# Design review: a minibinder against a RusA family endodeoxyribonuclease

The target was a RusA family crossover junction endodeoxyribonuclease from Actinomycetes.

Target sequence: MGGLLLGTVKVHGVPAPQGSKNAFRNQYTGRIQQVESSKKVKPWRADVRAAAEGLCLSTPLDEPLLLDMVFTFMRPKGHYGSGRNAGVVRASAPSRPHGKPDLSKLARSTEDALTSAGVYRDDARIVEYGRLAKVWAGEDPDALDRPGALIRIYRLEP

Starting binder: SEIEEYVQILRDEVLEALEENEDHLFLRITLIDGTIITVYVEFDREEKEVFLAILIENENGWDYDQVDIPLDENATDDILEVFEDLLIEWEASQ

Backbone model:
């Protein structure tokens, strides 16, 4: 892998595939301020966009790019032992998150979110992935300490 | 209770998603104290599984759980049980 690191984006939130519709309901009482629901997932896009603002780019990148995307999930509570083994991962627990959401769908939704955030002119500029992975928190050098994603964007060498 | 209200909201959304044969459900409940409850559900009808992820967060911290649940006649109740348990745990920690 070669290239000049142009930026790093840390996204906090629940990584999810792309969606297109929202519903809002305002008629709850008590402590609820707002309820948002969607059967087509969009909130990850907003989380990515908010985090991407930290890149402070004046214009979208418009050159061949290499991206790393490492999605962090937390182990379910059932992966751990009980009693004296609390906090100890069971031997039967999988070494990596290998269920839903699909890694390829996460990459696609994140690419689209970065495009719409104006990070690059078009996701066609992504010509290579360095690392593309799903990992458990605390178990990978690129894992976050909470659910989310670590994204690195490189200019490929001339 | 407030927990019962949040659980009923998720119940209604899960039942609607199942009735409409949707593959995904996102729910975000924002509380006036700034707490945000995020629930993501994915229904995998080929593998007969449900992926459930729940994030509860505010300025002071966060709690999270995820599980894979069989997609069967008990799936809705199982989803709600995980959600309620995390809400109870969160409230006790505040």
């Amino acid at each position: 892998m070669g290239g000049l690191l142009l930026g790093t984006v840390k996204v906090h939130g629940v990584p999810a595939p792309q969606g297109s519709k929202n519903a809002f309901r305002n008629q709850y009482t008590g402590r609820i301020q707002q309820v948002e629901s969607s059967k087509k997932v969009k909130p990850w896009r907003a989380d990515v966009r908010a985090a991407a603002e930290g890149l402070c780019l004046s214009t979208p990148l418009d050159e061949p790019l290499l991206l790393d995307m490492v999605f962090t999930f937390m182990r379910p509570k059932g992966h751990y032992g009980s009693g004296r083994n609390a906090g100890v991962v069971r031997a039967s627990a999988p070494s990596r998150p290998h269920g839903k959401p699909d890694l390829s769908k996460l990459a696609r939704s994140t690419e689209d979110a970065l495009t719409s955030a104006g990070v690059y002119r078009d996701d066609a500029r992504i010509v290579e992935y360095g690392r593309l992975a799903k990992v458990w928190a605390g178990e990978d050098p690129d894992a976050l300490d909470r659910p989310g994603a670590l994204i690195r964007i490189y200019r490929l060498e001339p | 209770s407030e927990i019962e209200e949040y659980v009923q909201i998720l119940r209604d959304e899960v039942l609607e998603a199942l009735e409409e044969n949707e593959d995904h459900l996102f729910l975000r409940i924002t509380l006036i104290d700034g707490t945000i409850i995020t629930v993501y559900v994915e229904f995998d009808r080929e593998e007969k599984e449900v992926f459930l992820a729940i994030l509860i967060e505010n300025e002071n911290g966060w709690d999270y759980d995820q599980v894979d649940i069989p997609l069967d006649e008990n799936a809705t109740d199982d989803i709600l049980e995980v959600f309620e348990d995390l809400l109870i745990e969160w409230e006790a920690s505040q």

Every structure and effect on binding reported here was computed, not measured.

## 1. Positions 2 and 51

This variant put leucine in place of Glu2, which formed a salt bridge with target Arg31, and tyrosine in place of Phe51, which lay against target Lys100 and Pro101. The pair was predicted to be neutral for binding and was not kept. Neither new residue could be placed reliably, leaving the result unexplained.

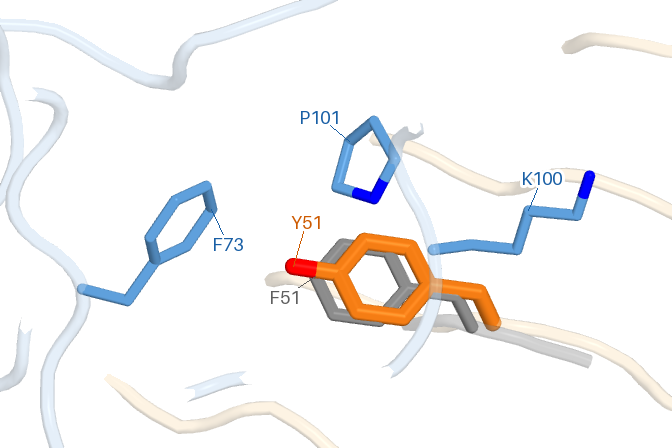
Tyrosine (orange) in place of binder Phe51 (gray), with target Phe73, Lys100 and Pro101 in blue. Each close-up shows one of several predicted models, with close polar atoms joined by dashes; the text goes by what most predictions agree on, which may be fewer bonds.

## 2. Positions 53 and 86

Phenylalanine went in place of Ala53, which grazed target Val14, and glutamate in place of Leu86, which grazed target Lys77. Modeling suggested that the binder lost affinity, so the baseline stood. The structure was too uncertain to show why, and either mutation could have been responsible.

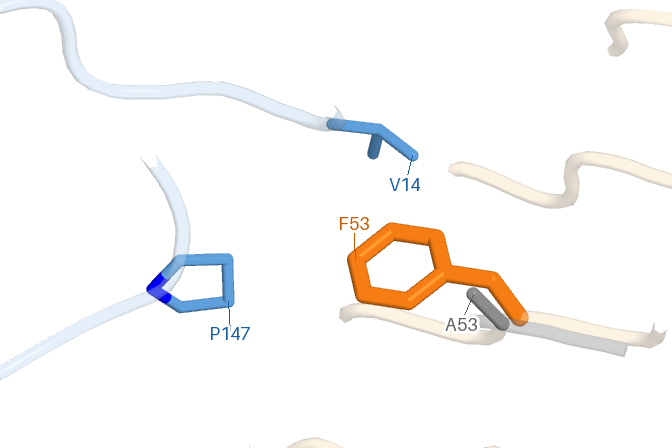
Phenylalanine in place of binder Ala53, with target Val14 and Pro147.

## 3. Position 26

Threonine went in place of Phe26, a first-strand residue that touched target Glu36 and Pro43 and paired its backbone with target Ser38. The predicted consequence was strengthened binding, and this variant became the baseline.

Thr26 kept the backbone hydrogen bond and the Pro43 contact. Elsewhere, binder Tyr40 reached target Pro101, while binder Asp44 lost its salt bridge to target Lys100 and binder Gln66 left target Pro76. A small, beta-branched residue suits a strand and may have let this one settle more comfortably.

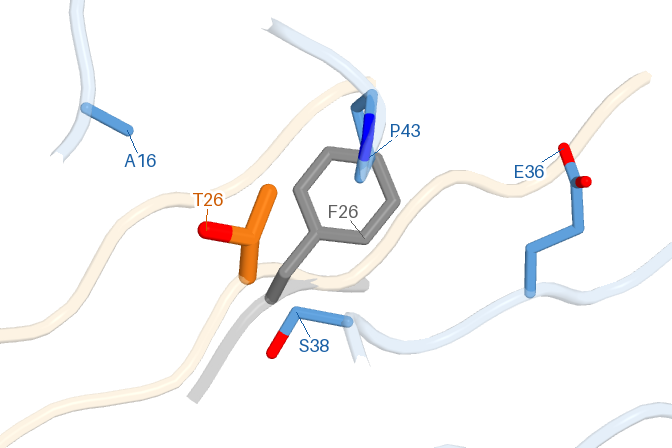
Threonine in place of binder Phe26, with target Ala16, Glu36, Ser38 and Pro43.

## 4. Positions 26 and 65

Phenylalanine returned in place of Thr26, which contacted target Ser38 and Pro43, and glutamate went in place of Asp65, which only brushed target Lys77. With both mutations, binding was expected to be poorer, and neither was kept.

Glu65 formed a salt bridge with Lys77 and Phe26 held threonine's contacts, but binder Tyr40 lost target Pro101. Given the previous variant, the restored phenylalanine was the likelier cause, although Glu65 was not tested alone.

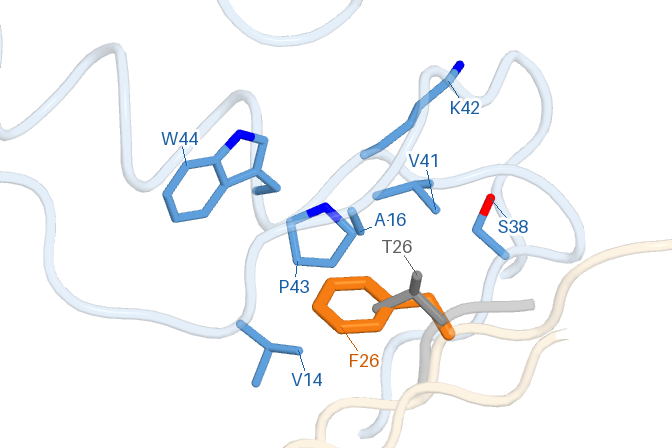
Phenylalanine in place of binder Thr26, with target residues including Ser38, Pro43 and Trp44.

## 5. Positions 6 and 32

Asparagine went in place of Tyr6, a first-helix residue resting on target Ile32. Tyrosine went in place of the binder's own Ile32, a loop residue that touched target Arg31 and Gln33 and paired its backbone with Arg31. The computed verdict was strongly stabilizing for binding, and both mutations joined Thr26 in the baseline.

Asn6 hydrogen-bonded to target Gln27, while Tyr32 paired its backbone with Gln27 and lay against target Tyr28 and Thr29. The binder shifted: its Glu2 and Glu5 left target Arg31 and Ile32, and its first strand now ran along target Lys21 to Gln27. This new strand pairing plausibly supplied the gain, which could not be credited to either mutation alone.

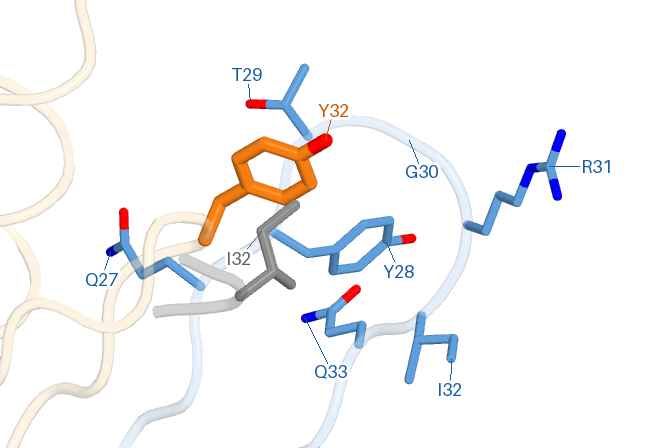
Tyrosine in place of binder Ile32, with target Gln27 through Gln33.

## 6. Positions 27 and 40

This variant put glutamate in place of Leu27, which touched target Ala23, and histidine in place of Tyr40, which covered target Ala16, Pro17 and Pro101. The mutations left the binder neither more nor less potent in the prediction and were dropped.

Glu27 only skimmed target Pro43, and His40 kept Ala16 and Pro17. As the binder shifted, its Glu42 lost the salt bridge to target Lys100 but met target Pro17 and Pro101, which may have compensated.

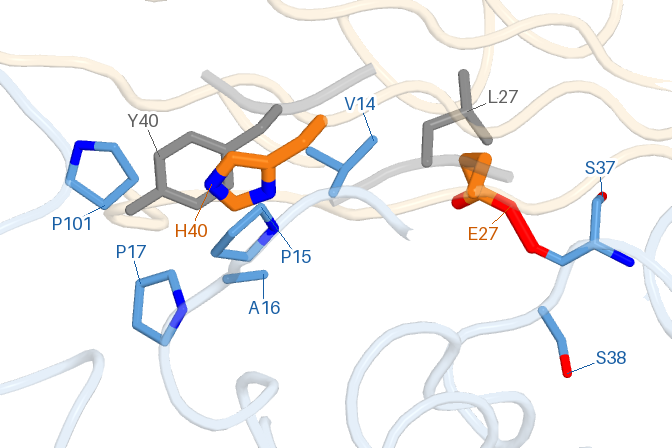
Histidine in place of binder Tyr40 and glutamate in place of binder Leu27, with target residues including Ala16, Pro17 and Pro101.

## 7. Position 42

Methionine went in place of Glu42, a second-strand residue that lay against target Lys100 and formed a salt bridge with it. The mutation was predicted to be highly detrimental to binding and was rejected.

Met42 touched target Lys100 and Pro101, and binder Gln66 regained target Pro76. Added nonpolar contact apparently could not replace a negative charge beside the lysine. Variant 6 had lost the bridge without penalty, but it had shifted and still carried the carboxylate.

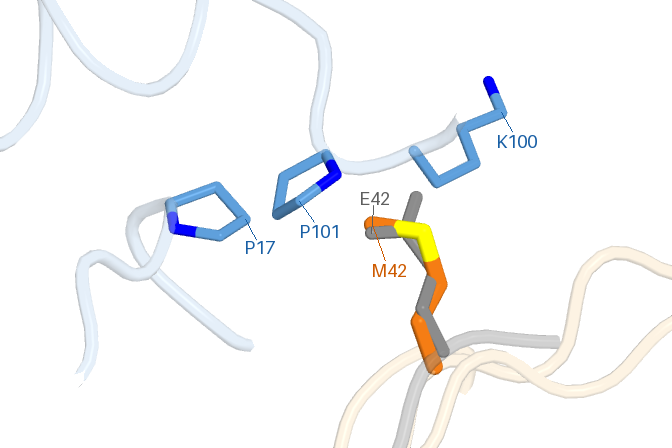
Methionine in place of binder Glu42, with target Pro17, Lys100 and Pro101.

## 8. Positions 42 and 53

Alanine went in place of Glu42, the partner of target Lys100, and proline in place of Ala53, which lightly touched target Val14. Modeling suggested a large loss of affinity, and the baseline stayed.

No dependable structure emerged. Removing the charge probably hurt again, and proline, which lacks a backbone amide hydrogen, may also have disrupted the binder's third strand.

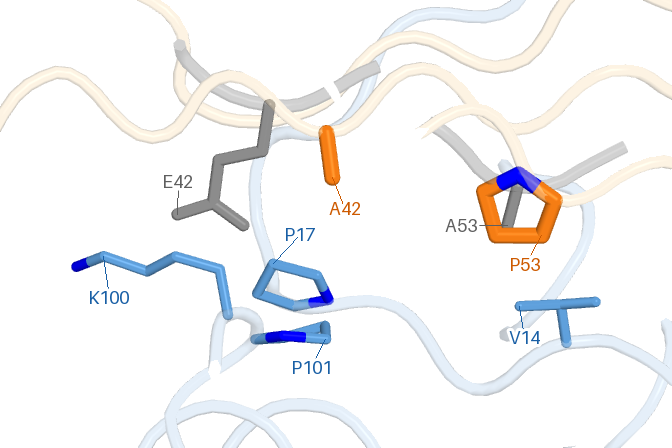
Alanine in place of binder Glu42 and proline in place of binder Ala53, with target Val14, Pro17, Lys100 and Pro101.

## 9. Position 29

Glutamine went in place of Ile29, a first-strand residue leaning on target Arg25. The computed consequence was preserved binding, and the mutation was not adopted. Gln29 made no consistent target contact, suggesting that isoleucine's packing contributed little.

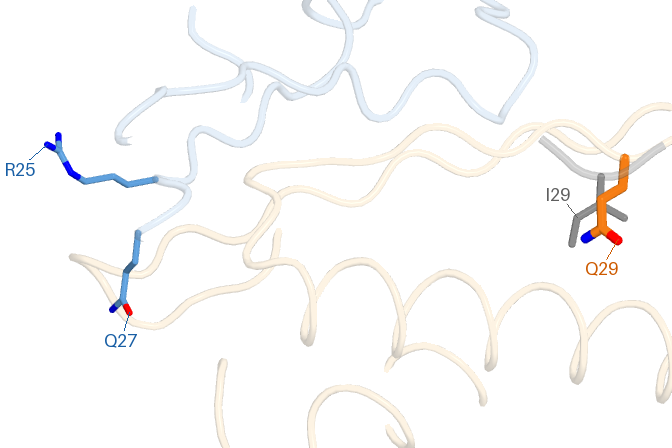
Glutamine in place of binder Ile29, with target Arg25 and Gln27.

## 10. Positions 28 and 32

Leucine went in place of Arg28, which touched target Phe24 and Pro43 and formed a salt bridge with target Asp47. Histidine went in place of Tyr32, which contacted target Gln27, Tyr28 and Thr29. Binding was expected to be comparable, so the baseline remained.

Leu28 lost the bridge but kept the packing and the backbone bonds to target Ala23 and Arg25. His32 touched Gln27 and Thr29, bonding to the latter through its own backbone. Binder Gln66 gained target Phe73, and binder His24 lost its bond to target Gln18. The Asp47 bridge appeared dispensable, at least in this combination.

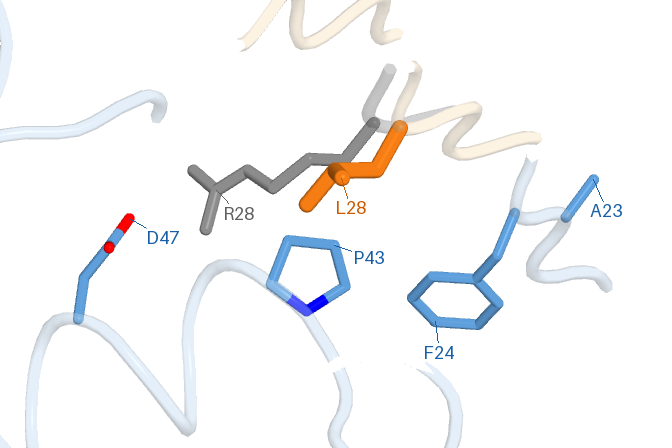
Leucine in place of binder Arg28, with target Ala23, Phe24, Pro43 and Asp47.

## 11. Positions 27 and 86

This variant put valine in place of Leu27, which rested on target Ala23, and arginine in place of Leu86, a second-helix residue just reaching target Lys77. The modeled verdict was neutral for binding, and neither was kept.

Val27 scarcely met Ala23, Arg86 brought a like charge near Lys77, and binder Gln66 gained target Pro76. Both sites seemed tolerant, although opposing effects could have canceled.

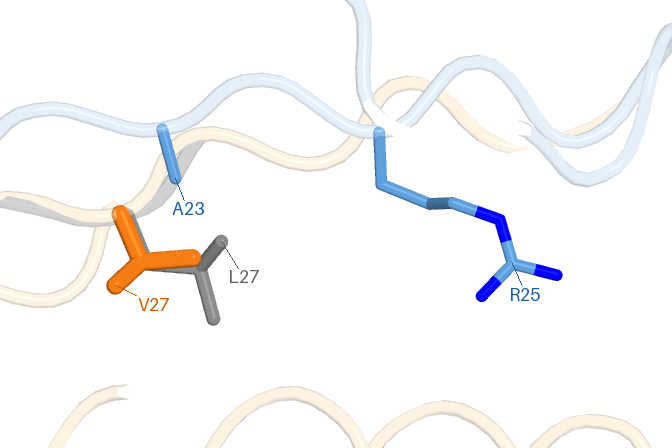
Valine in place of binder Leu27, with target Ala23 and Arg25.

## 12. Position 44

Serine went in place of Asp44, which touched target Lys100 without a salt bridge. This left predicted potency unchanged and was not carried forward. Ser44 hardly reached the lysine, suggesting that binder Glu42 was the more important acid there.

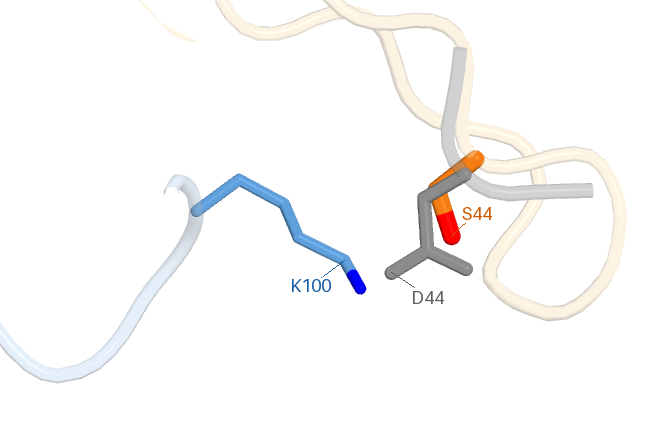
Serine in place of binder Asp44, with target Lys100.

## 13. Position 25

Tryptophan went in place of Leu25, a first-strand residue lying against target Lys21. The mutation was predicted to be neutral for binding and was set aside. The binder shifted and Trp25 found no lasting partner, so the extra bulk apparently offered nothing.

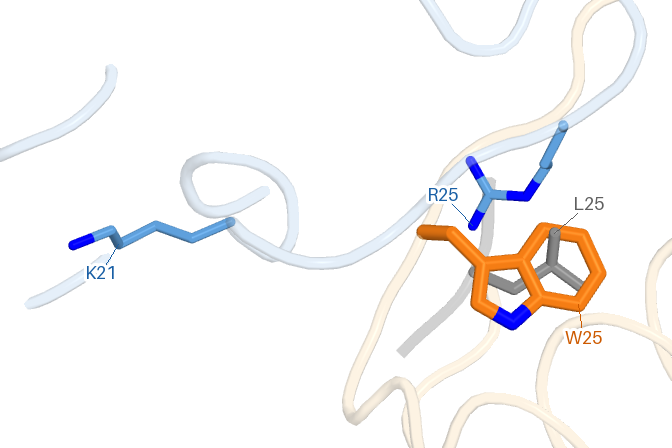
Tryptophan in place of binder Leu25, with target Lys21 and Arg25.

## 14. Position 13

Aspartate went in place of Glu13, a first-helix residue that formed a salt bridge with target Lys21 and touched target Ala23. Modeling suggested that the binder retained its affinity, and the baseline stood. Asp13 paired with target Arg25 instead, perhaps trading one salt bridge for another of similar value.

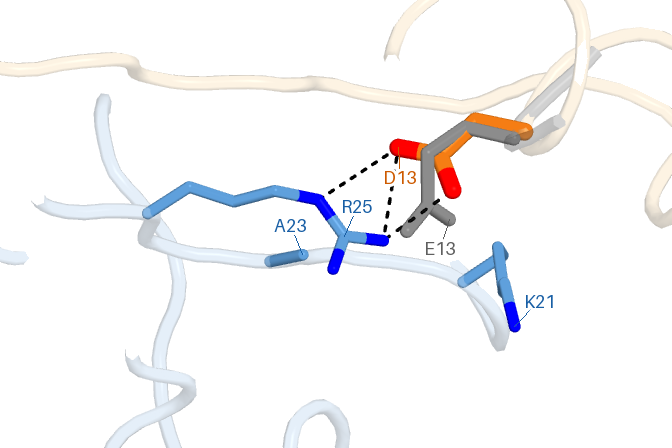
Aspartate in place of binder Glu13, with target Lys21, Ala23 and Arg25.

## 15. Positions 24 and 62

Asparagine went in place of His24, which touched target Pro17 and Gly19 and bonded to the backbone of target Gln18. Tyrosine went in place of Trp62, which covered target Met74, Arg146 and Pro147. The predicted consequence was preserved binding, and neither was adopted.

Asn24 hydrogen-bonded to target Ser20 and Lys21, and the backbone of binder Asp23 also bonded to Ser20. Tyr62 kept Arg146 and bonded to the backbone of target Asp145. The new polar contacts, which must compete with water, may only have offset the lost packing.

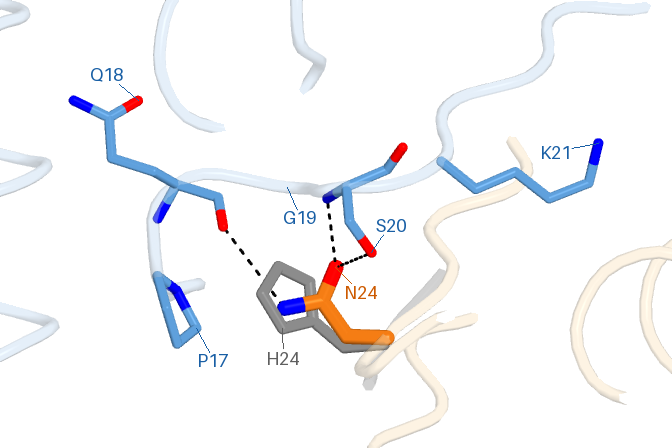
Asparagine in place of binder His24, with target Pro17 through Lys21.

## 16. Position 26

Tyrosine went in place of Thr26, which touched target Pro43 and paired its backbone with target Lys21 and Ala23. Binding was expected to be poorer, so threonine stayed.

Tyr26 kept those contacts, added target Val14, Ala16, Asn22 and Trp44, and hydrogen-bonded to the Val14 backbone, while binder His24 lost target Pro17. As with phenylalanine, a large ring here may have strained the surrounding fit despite touching more of the target.

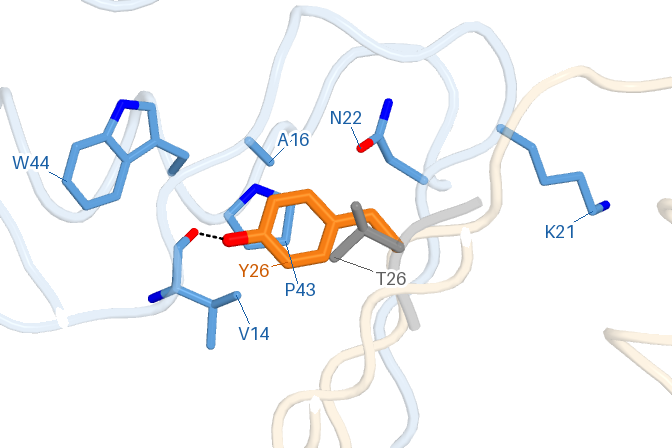
Tyrosine in place of binder Thr26, with target Val14, Ala16, Lys21, Asn22, Pro43 and Trp44.

## 17. Positions 13 and 29

This variant put aspartate in place of Glu13, which contacted target Lys21 and Ala23, and leucine in place of Ile29, which touched target Arg25. The computed verdict was neutral for binding, and the baseline was retained.

Neither new residue held a stable target contact, so the Asp13 salt bridge of variant 14 did not recur. Both side chains were probably peripheral.

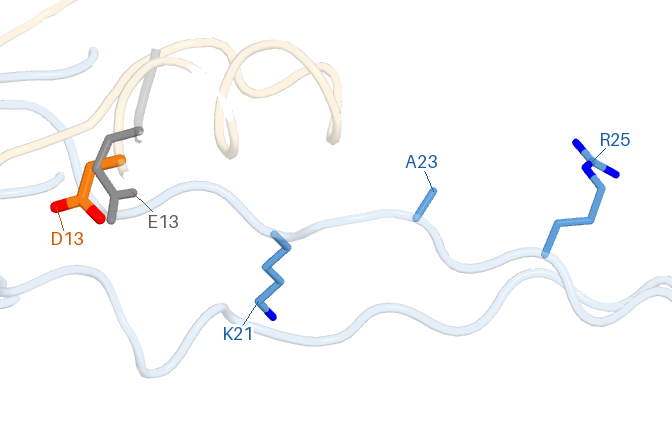
Aspartate in place of binder Glu13, shown with target Lys21, Ala23 and Arg25.

## The best design and what the predictions favored

Variant 5 was the best design, with a confidently modeled interface and far better predicted binding than the start. It carried asparagine in place of Tyr6, threonine in place of Phe26 and tyrosine in place of Ile32.

Final binder: SEIEENVQILRDEVLEALEENEDHLTLRITLYDGTIITVYVEFDREEKEVFLAILIENENGWDYDQVDIPLDENATDDILEVFEDLLIEWEASQ

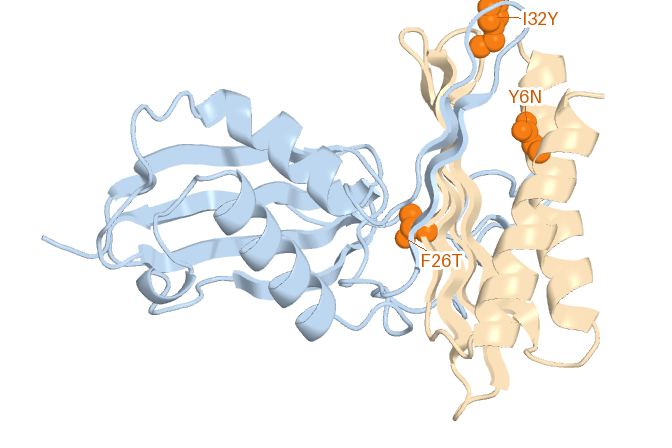
The final complex, with the target pale blue, the binder pale orange and the side chains that differ from the start as orange spheres.

The predictions favored a binder strand whose residues 26, 28 and 30, followed by loop residue 32, paired backbones with target Lys21 to Gln27. Small, beta-branched threonine suited binder position 26. Polar Asn6 and aromatic Tyr32 were favored as a pair around target Gln27, and an acid was strongly preferred at binder position 42, beside target Lys100.

Binder Tyr40, Phe51, Leu55, Trp62 and Tyr64 supplied aromatic and aliphatic packing over target Val14, Pro17, Phe73, Met74, Pro101 and Pro147, though none was tested alone. Binder positions 13, 25, 29 and 44 tolerated single mutations without predicted gain, as did 24, 27, 28, 32, 40 and 62 in combinations.

The predictions argued against aromatic bulk at binder position 26 and against removing the charge at 42, even where the replacement touched more of the target. They also gave reason to keep binder Ala53, although phenylalanine and proline were tried there only alongside other mutations.